Editing an Antibody Fv Against a DUF6984 Protein

The starting design is an antibody Fv of 223 residues, modelled against a DUF6984 domain-containing protein from Bacteroidota. Its binding loops lie across several of the target's strands and the loops beside them.

Target sequence: MKLNNIRKLNIEEEILLEELIHRSIKVISPDWKNDLLVASLEDGGMGSLALFPCDTLNKVRHFGSQVSECQFRDTDGVLVVASLYLDEDDKLYELDMWKVDFSKLINIPTHFEDVEYSNK

Starting design: VH: QVQLQESGPGLVKPSETLSLTCTVSGFFLTNDFFHWVRQAPGKGLEWLGVIDAGGHTAYNTPFTSRLTISVDTSKNQFSLKLSSVTAADTAVYYCARSHMRIIYHWGQGTLVTVSS VL: EIVLTQSPDFQSVTPKEKVTITCRASQSVYNYLHWYQQKPDQSPKLLIKHSTSLVSGIPSRFSGSGSGTDFTLTINSLEAEDAATYYCQQSGGGGMTFGQGTKLEIK

Numbering is sequential along each chain. Binder residues are marked VH or VL, and unmarked residues belong to the target. On the strands, VH Phe33 packs against Leu79, Val81 and Trp98, and VH Arg101 pairs with Asp96. Among the target's loops, VL Tyr30 meets Leu41, VL His50 meets Phe63 and VL Met96 meets Phe102. All structures and effects here come from computed predictions, not from measurements.

The first variant carries VH R101W in CDR-H3, and the takeaway is that predicted binding deteriorates sharply. The arginine forms a salt bridge with Asp96, hydrogen-bonds to Ser48 and lies against Trp98. The variant cannot be placed reliably, so its contacts are unknown, but a bulky, neutral tryptophan presumably cannot replace that charge pairing.

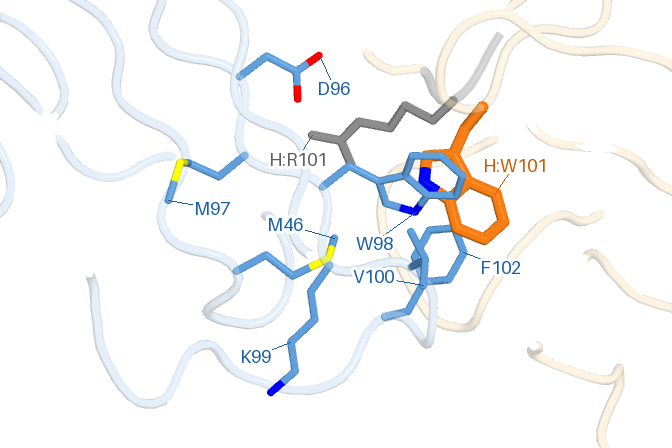
VH R101W is laid onto the earlier design's pose, with the old side chain gray, the new one orange and target residues, including Asp96 and Trp98, blue. Each close-up shows one of several predicted models, with close polar atoms joined by dashes; some don't hold up in repeat predictions, and the text doesn't count them.

Under VL Y30S together with VL G92K, predicted binding to the target is severely impaired. Beforehand, VL Tyr30 rests on Leu41, while VL Gly92 grazes Asp43, Met46 and Phe102. Again no dependable pose emerges. Serine may give up useful packing, or lysine may crowd a tight space, but the pair does not separate these possibilities.

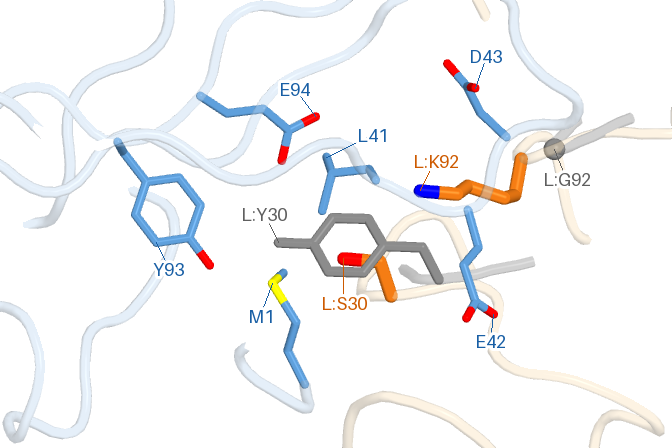
VL Y30S and VL G92K are shown with target residues including Leu41, Glu42 and Asp43.

For VH F28Y with VH N31L, the computed binding outcome against the starting design is a loss. VH Phe28 packs against Asn119, whereas tyrosine only brushes it and Tyr117. VH Leu31 lies against Glu69, Val81 and Val115 but lacks the asparagine's hydrogen bonds to Glu69 and Gln71. Either the looser packing or the missing polar contacts could be responsible.

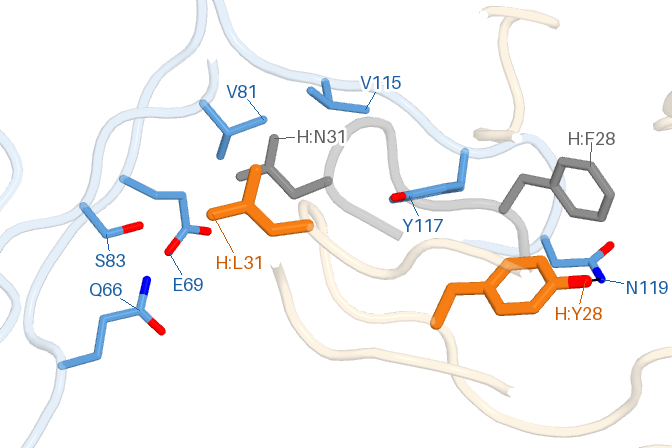
VH F28Y and VH N31L are shown with target residues including Glu69, Val81, Val115, Tyr117 and Asn119.

Under VH S98G, predicted affinity goes up greatly. Neither residue at this CDR-H3 position makes a lasting target contact. Elsewhere, VL Asn31 gains a hydrogen bond to Tyr93, VL Tyr32 packs against Glu94 and VL Ser53 meets Phe63, while hydrogen bonds from VH Asn31 to Gln71 and VL Ser28 to Glu42 disappear. Glycine allows a wider range of backbone angles, which may let the loop and the whole Fv settle differently. This variant becomes the best design so far and the base for further edits.

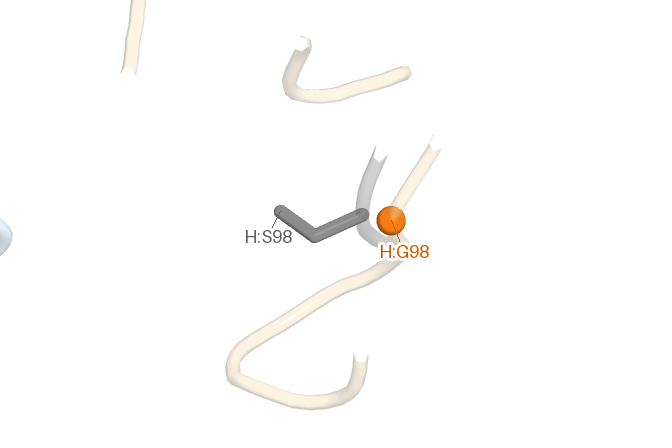
VH S98G is shown with no target residue near enough to draw.

With VL N31F, modelled binding weakens. This CDR-L1 position trades its hydrogen bond to Tyr93 for packing against Phe63, Tyr85, Tyr93 and Glu94. A ring seems suited to such aromatic neighbours, but it may cover the carboxylate of Glu94 without offering a polar partner.

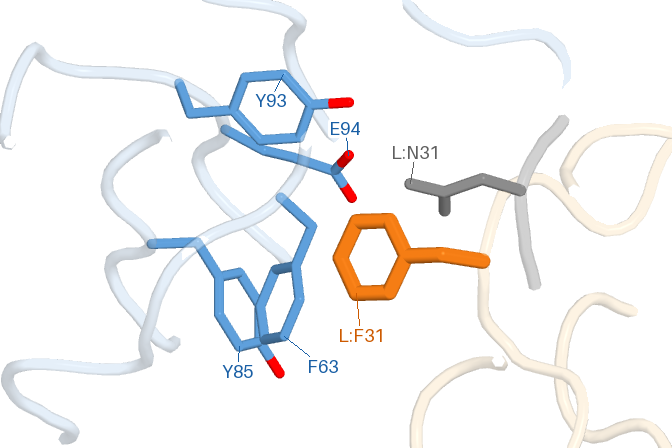
VL N31F is shown with target Phe63, Tyr85, Tyr93 and Glu94.

The takeaway for VH L29Y is that predicted binding holds about steady. The leucine has no persistent contact in the current pose, and tyrosine merely skims Glu116, so the larger side chain appears to add little. The hydrogen bond from VL Asn31 to Tyr93 is lost without evident cost. The edit is not kept.

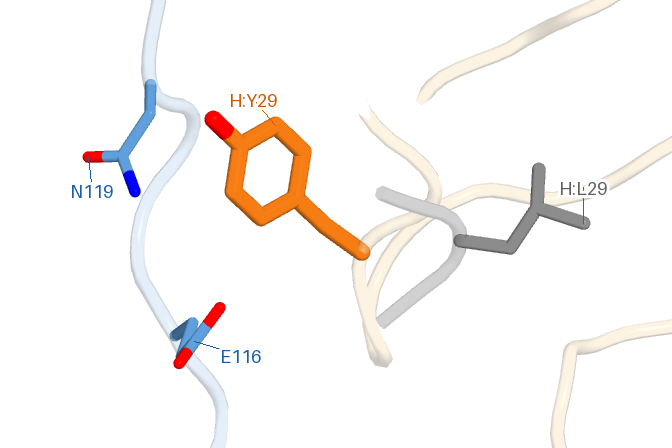
VH L29Y is shown with target Glu116 and Asn119.

Binding to the target under VL N31H is predicted to improve. In place of the asparagine's hydrogen bond to Tyr93, histidine packs against that residue and hydrogen-bonds to Glu94. Asparagine is polar and phenylalanine has a ring, but histidine offers both features, which plausibly suits this aromatic and acidic patch. Across the interface, the backbones of VH Leu29 and VH Thr30 take over from that of VH Phe28 in bonding to Ser118. The edit joins VH S98G in the best design so far.

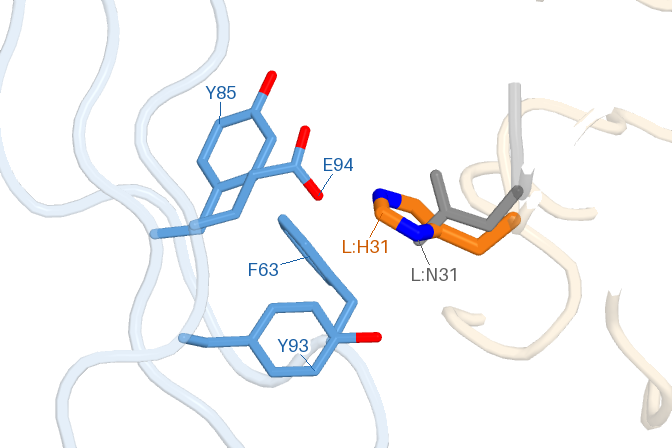
VL N31H is shown with target Phe63, Tyr85, Tyr93 and Glu94.

For VL T52I, the computed outcome against the best design so far is a large loss. The CDR-L2 threonine lightly touches His62 and Phe63, and isoleucine holds no steady contact. Distant contacts also shift, with VH Phe27 leaving Tyr117 and VH Leu29 leaving Val115. The local contacts do not explain so large an effect.

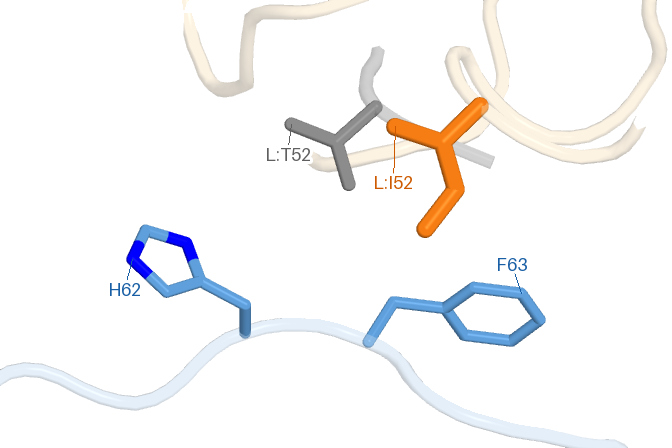
VL T52I is shown with target His62 and Phe63.

Under VH M100D, expected affinity drops steeply. This CDR-H3 methionine lies across Val81, Ser83, Asp96 and Trp98 on the strands. Aspartate makes a hydrogen bond to Ser83, but gives up the packing and brings a negative charge close to Asp96. Repulsion and lost hydrophobic contact probably outweigh the new bond.

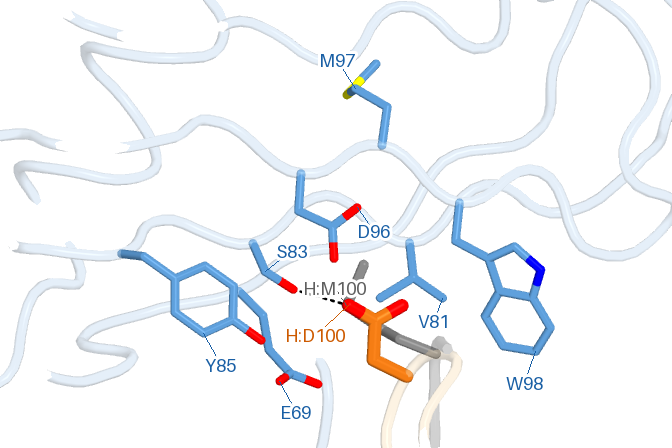
VH M100D is shown with target residues including Val81, Ser83, Asp96 and Trp98.

With VH N31S and VL H31F together, predicted binding weakens greatly. VH Asn31 hydrogen-bonds to Glu69 and packs against Val115, whereas serine makes only glancing contacts. VL Phe31 again lies against Phe63, Tyr85, Tyr93 and Glu94, without the histidine's hydrogen bond. Its earlier result makes phenylalanine a likely contributor, although this variant cannot apportion the loss.

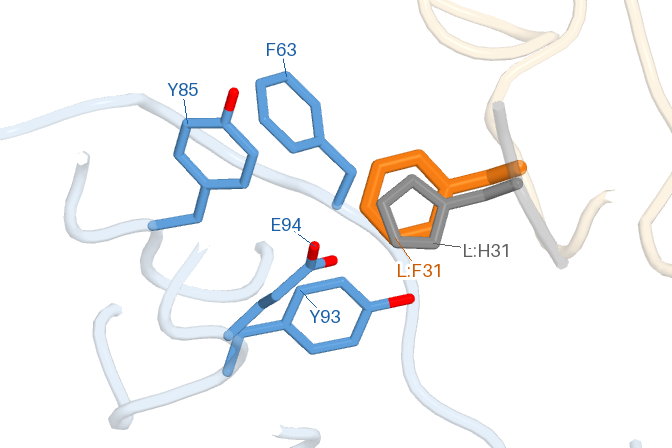
VL H31F is shown with target Phe63, Tyr85, Tyr93 and Glu94.

For VL Y32G, the takeaway is that modelled binding deteriorates. The tyrosine packs against Leu41, Glu94 and Asp96 and hydrogen-bonds to both acids. Glycine retains none of this, and the accompanying rearrangement of VH contacts apparently does not compensate.

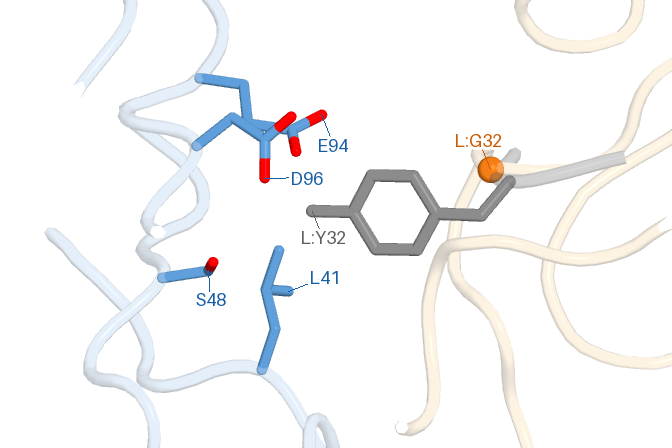
VL Y32G is shown with target Leu41, Ser48, Glu94 and Asp96.

Under VH N31S paired with VL M96F, predicted binding is improved. VH Ser31 exchanges the asparagine's contacts with Glu69 and Val115 for a hydrogen bond to Gln71 and a backbone-to-backbone bond with Glu116. Beside it, VH Asp32 gains contacts with Tyr117 and Ser118. In CDR-L3, VL Phe96 keeps the methionine's packing against Phe102 and also reaches Trp98, a plausible fit for an aromatic ring. Neither edit is tested alone, so the credit belongs to the pair, and both enter the best design so far.

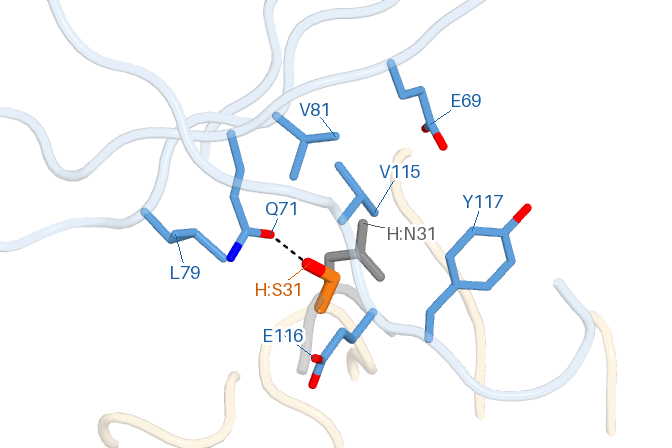
VH N31S is shown with target residues including Glu69, Gln71, Val115 and Glu116.

The computed binding outcome for VL Y32K, against that updated design, is a loss. Lysine forms salt bridges with Glu94 and Asp96, replacing the tyrosine's hydrogen bonds to both and its packing against Asp96. VH Ser31 also loses its bonds to Gln71 and Glu116. Together with the glycine result, this suggests that the tyrosine ring supplies a fit that opposite charge alone cannot.

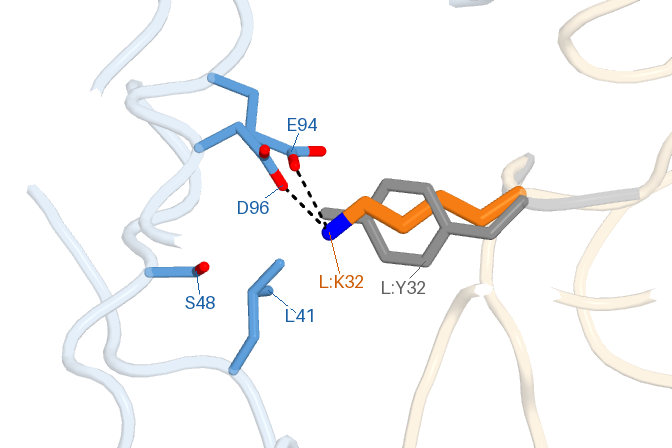
VL Y32K is shown with target Leu41, Ser48, Glu94 and Asp96.

Under VL G94S, predicted affinity holds roughly steady. Serine turns the glycine's faint touch on Phe102 into packing, but VL Phe96 loses contact with Trp98. The two changes may offset each other, and glycine stays.

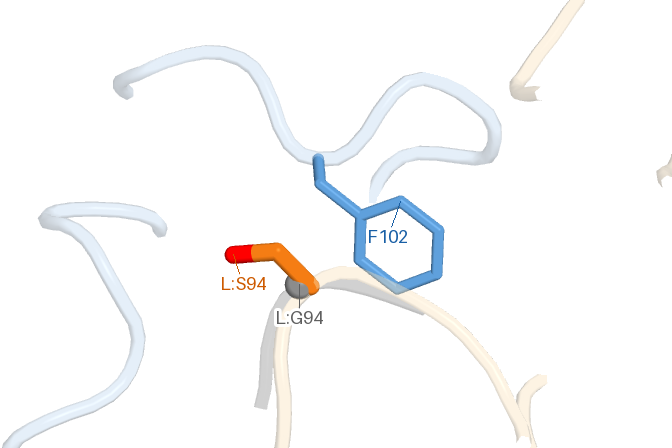
VL G94S is shown with target Phe102.

With VH A58N, modelled binding is about unchanged. The CDR-H2 alanine rests on Phe102, while asparagine hydrogen-bonds to the backbone of Val100 and packs against Asp101. Meanwhile VH Met100 loses its packing with Asp96, as does VL Phe96 with Phe102. This looks like an even trade, and the edit is not kept.

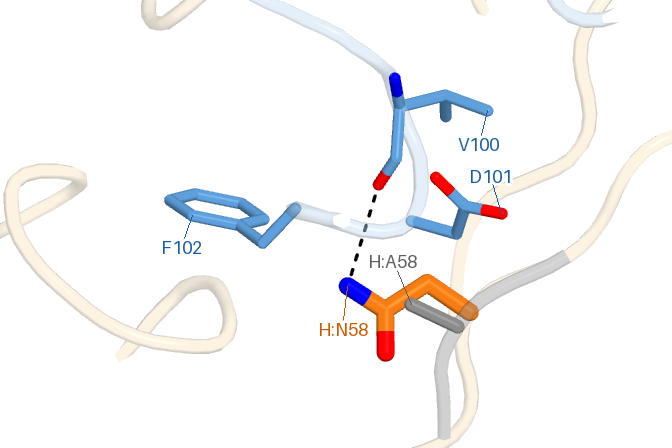
VH A58N is shown with target Val100, Asp101 and Phe102.

The best design overall carries VH N31S, VH S98G, VL N31H and VL M96F. It is predicted to bind far better than the starting design, and its interface is modelled with confidence.

Final design: VH: QVQLQESGPGLVKPSETLSLTCTVSGFFLTSDFFHWVRQAPGKGLEWLGVIDAGGHTAYNTPFTSRLTISVDTSKNQFSLKLSSVTAADTAVYYCARGHMRIIYHWGQGTLVTVSS VL: EIVLTQSPDFQSVTPKEKVTITCRASQSVYHYLHWYQQKPDQSPKLLIKHSTSLVSGIPSRFSGSGSGTDFTLTINSLEAEDAATYYCQQSGGGGFTFGQGTKLEIK

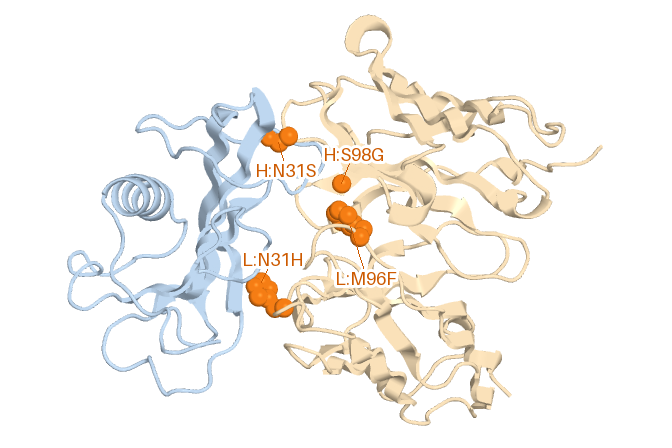
The final complex is shown with the target pale blue, the binder pale orange and the side chains that differ from the start as orange spheres.

Against this target, the predictions favor hydrophobic packing over Val81, Trp98 and Phe102, combined with polar partners for Glu94 and Asp96. VH Phe33, VH Met100 and VL Phe96 supply the packing. The acids are best met, among the residues tried, by a positive arginine at VH 101 and by rings that can hydrogen-bond, histidine at VL 31 and tyrosine at VL 32. Glycine is favored at VH 98, probably for loop shape, and a small polar serine at VH 31 is favored in combination with VL Phe96. The edits at VH 29, VH 58 and VL 94 make little difference. The predictions argue against placing negative charge beside Asp96, putting a wholly nonpolar ring at VL 31, replacing VH Arg101 or VL Tyr32, introducing isoleucine at VL 52, or making the paired edits at VL 30 and 92 or at VH 28 and 31.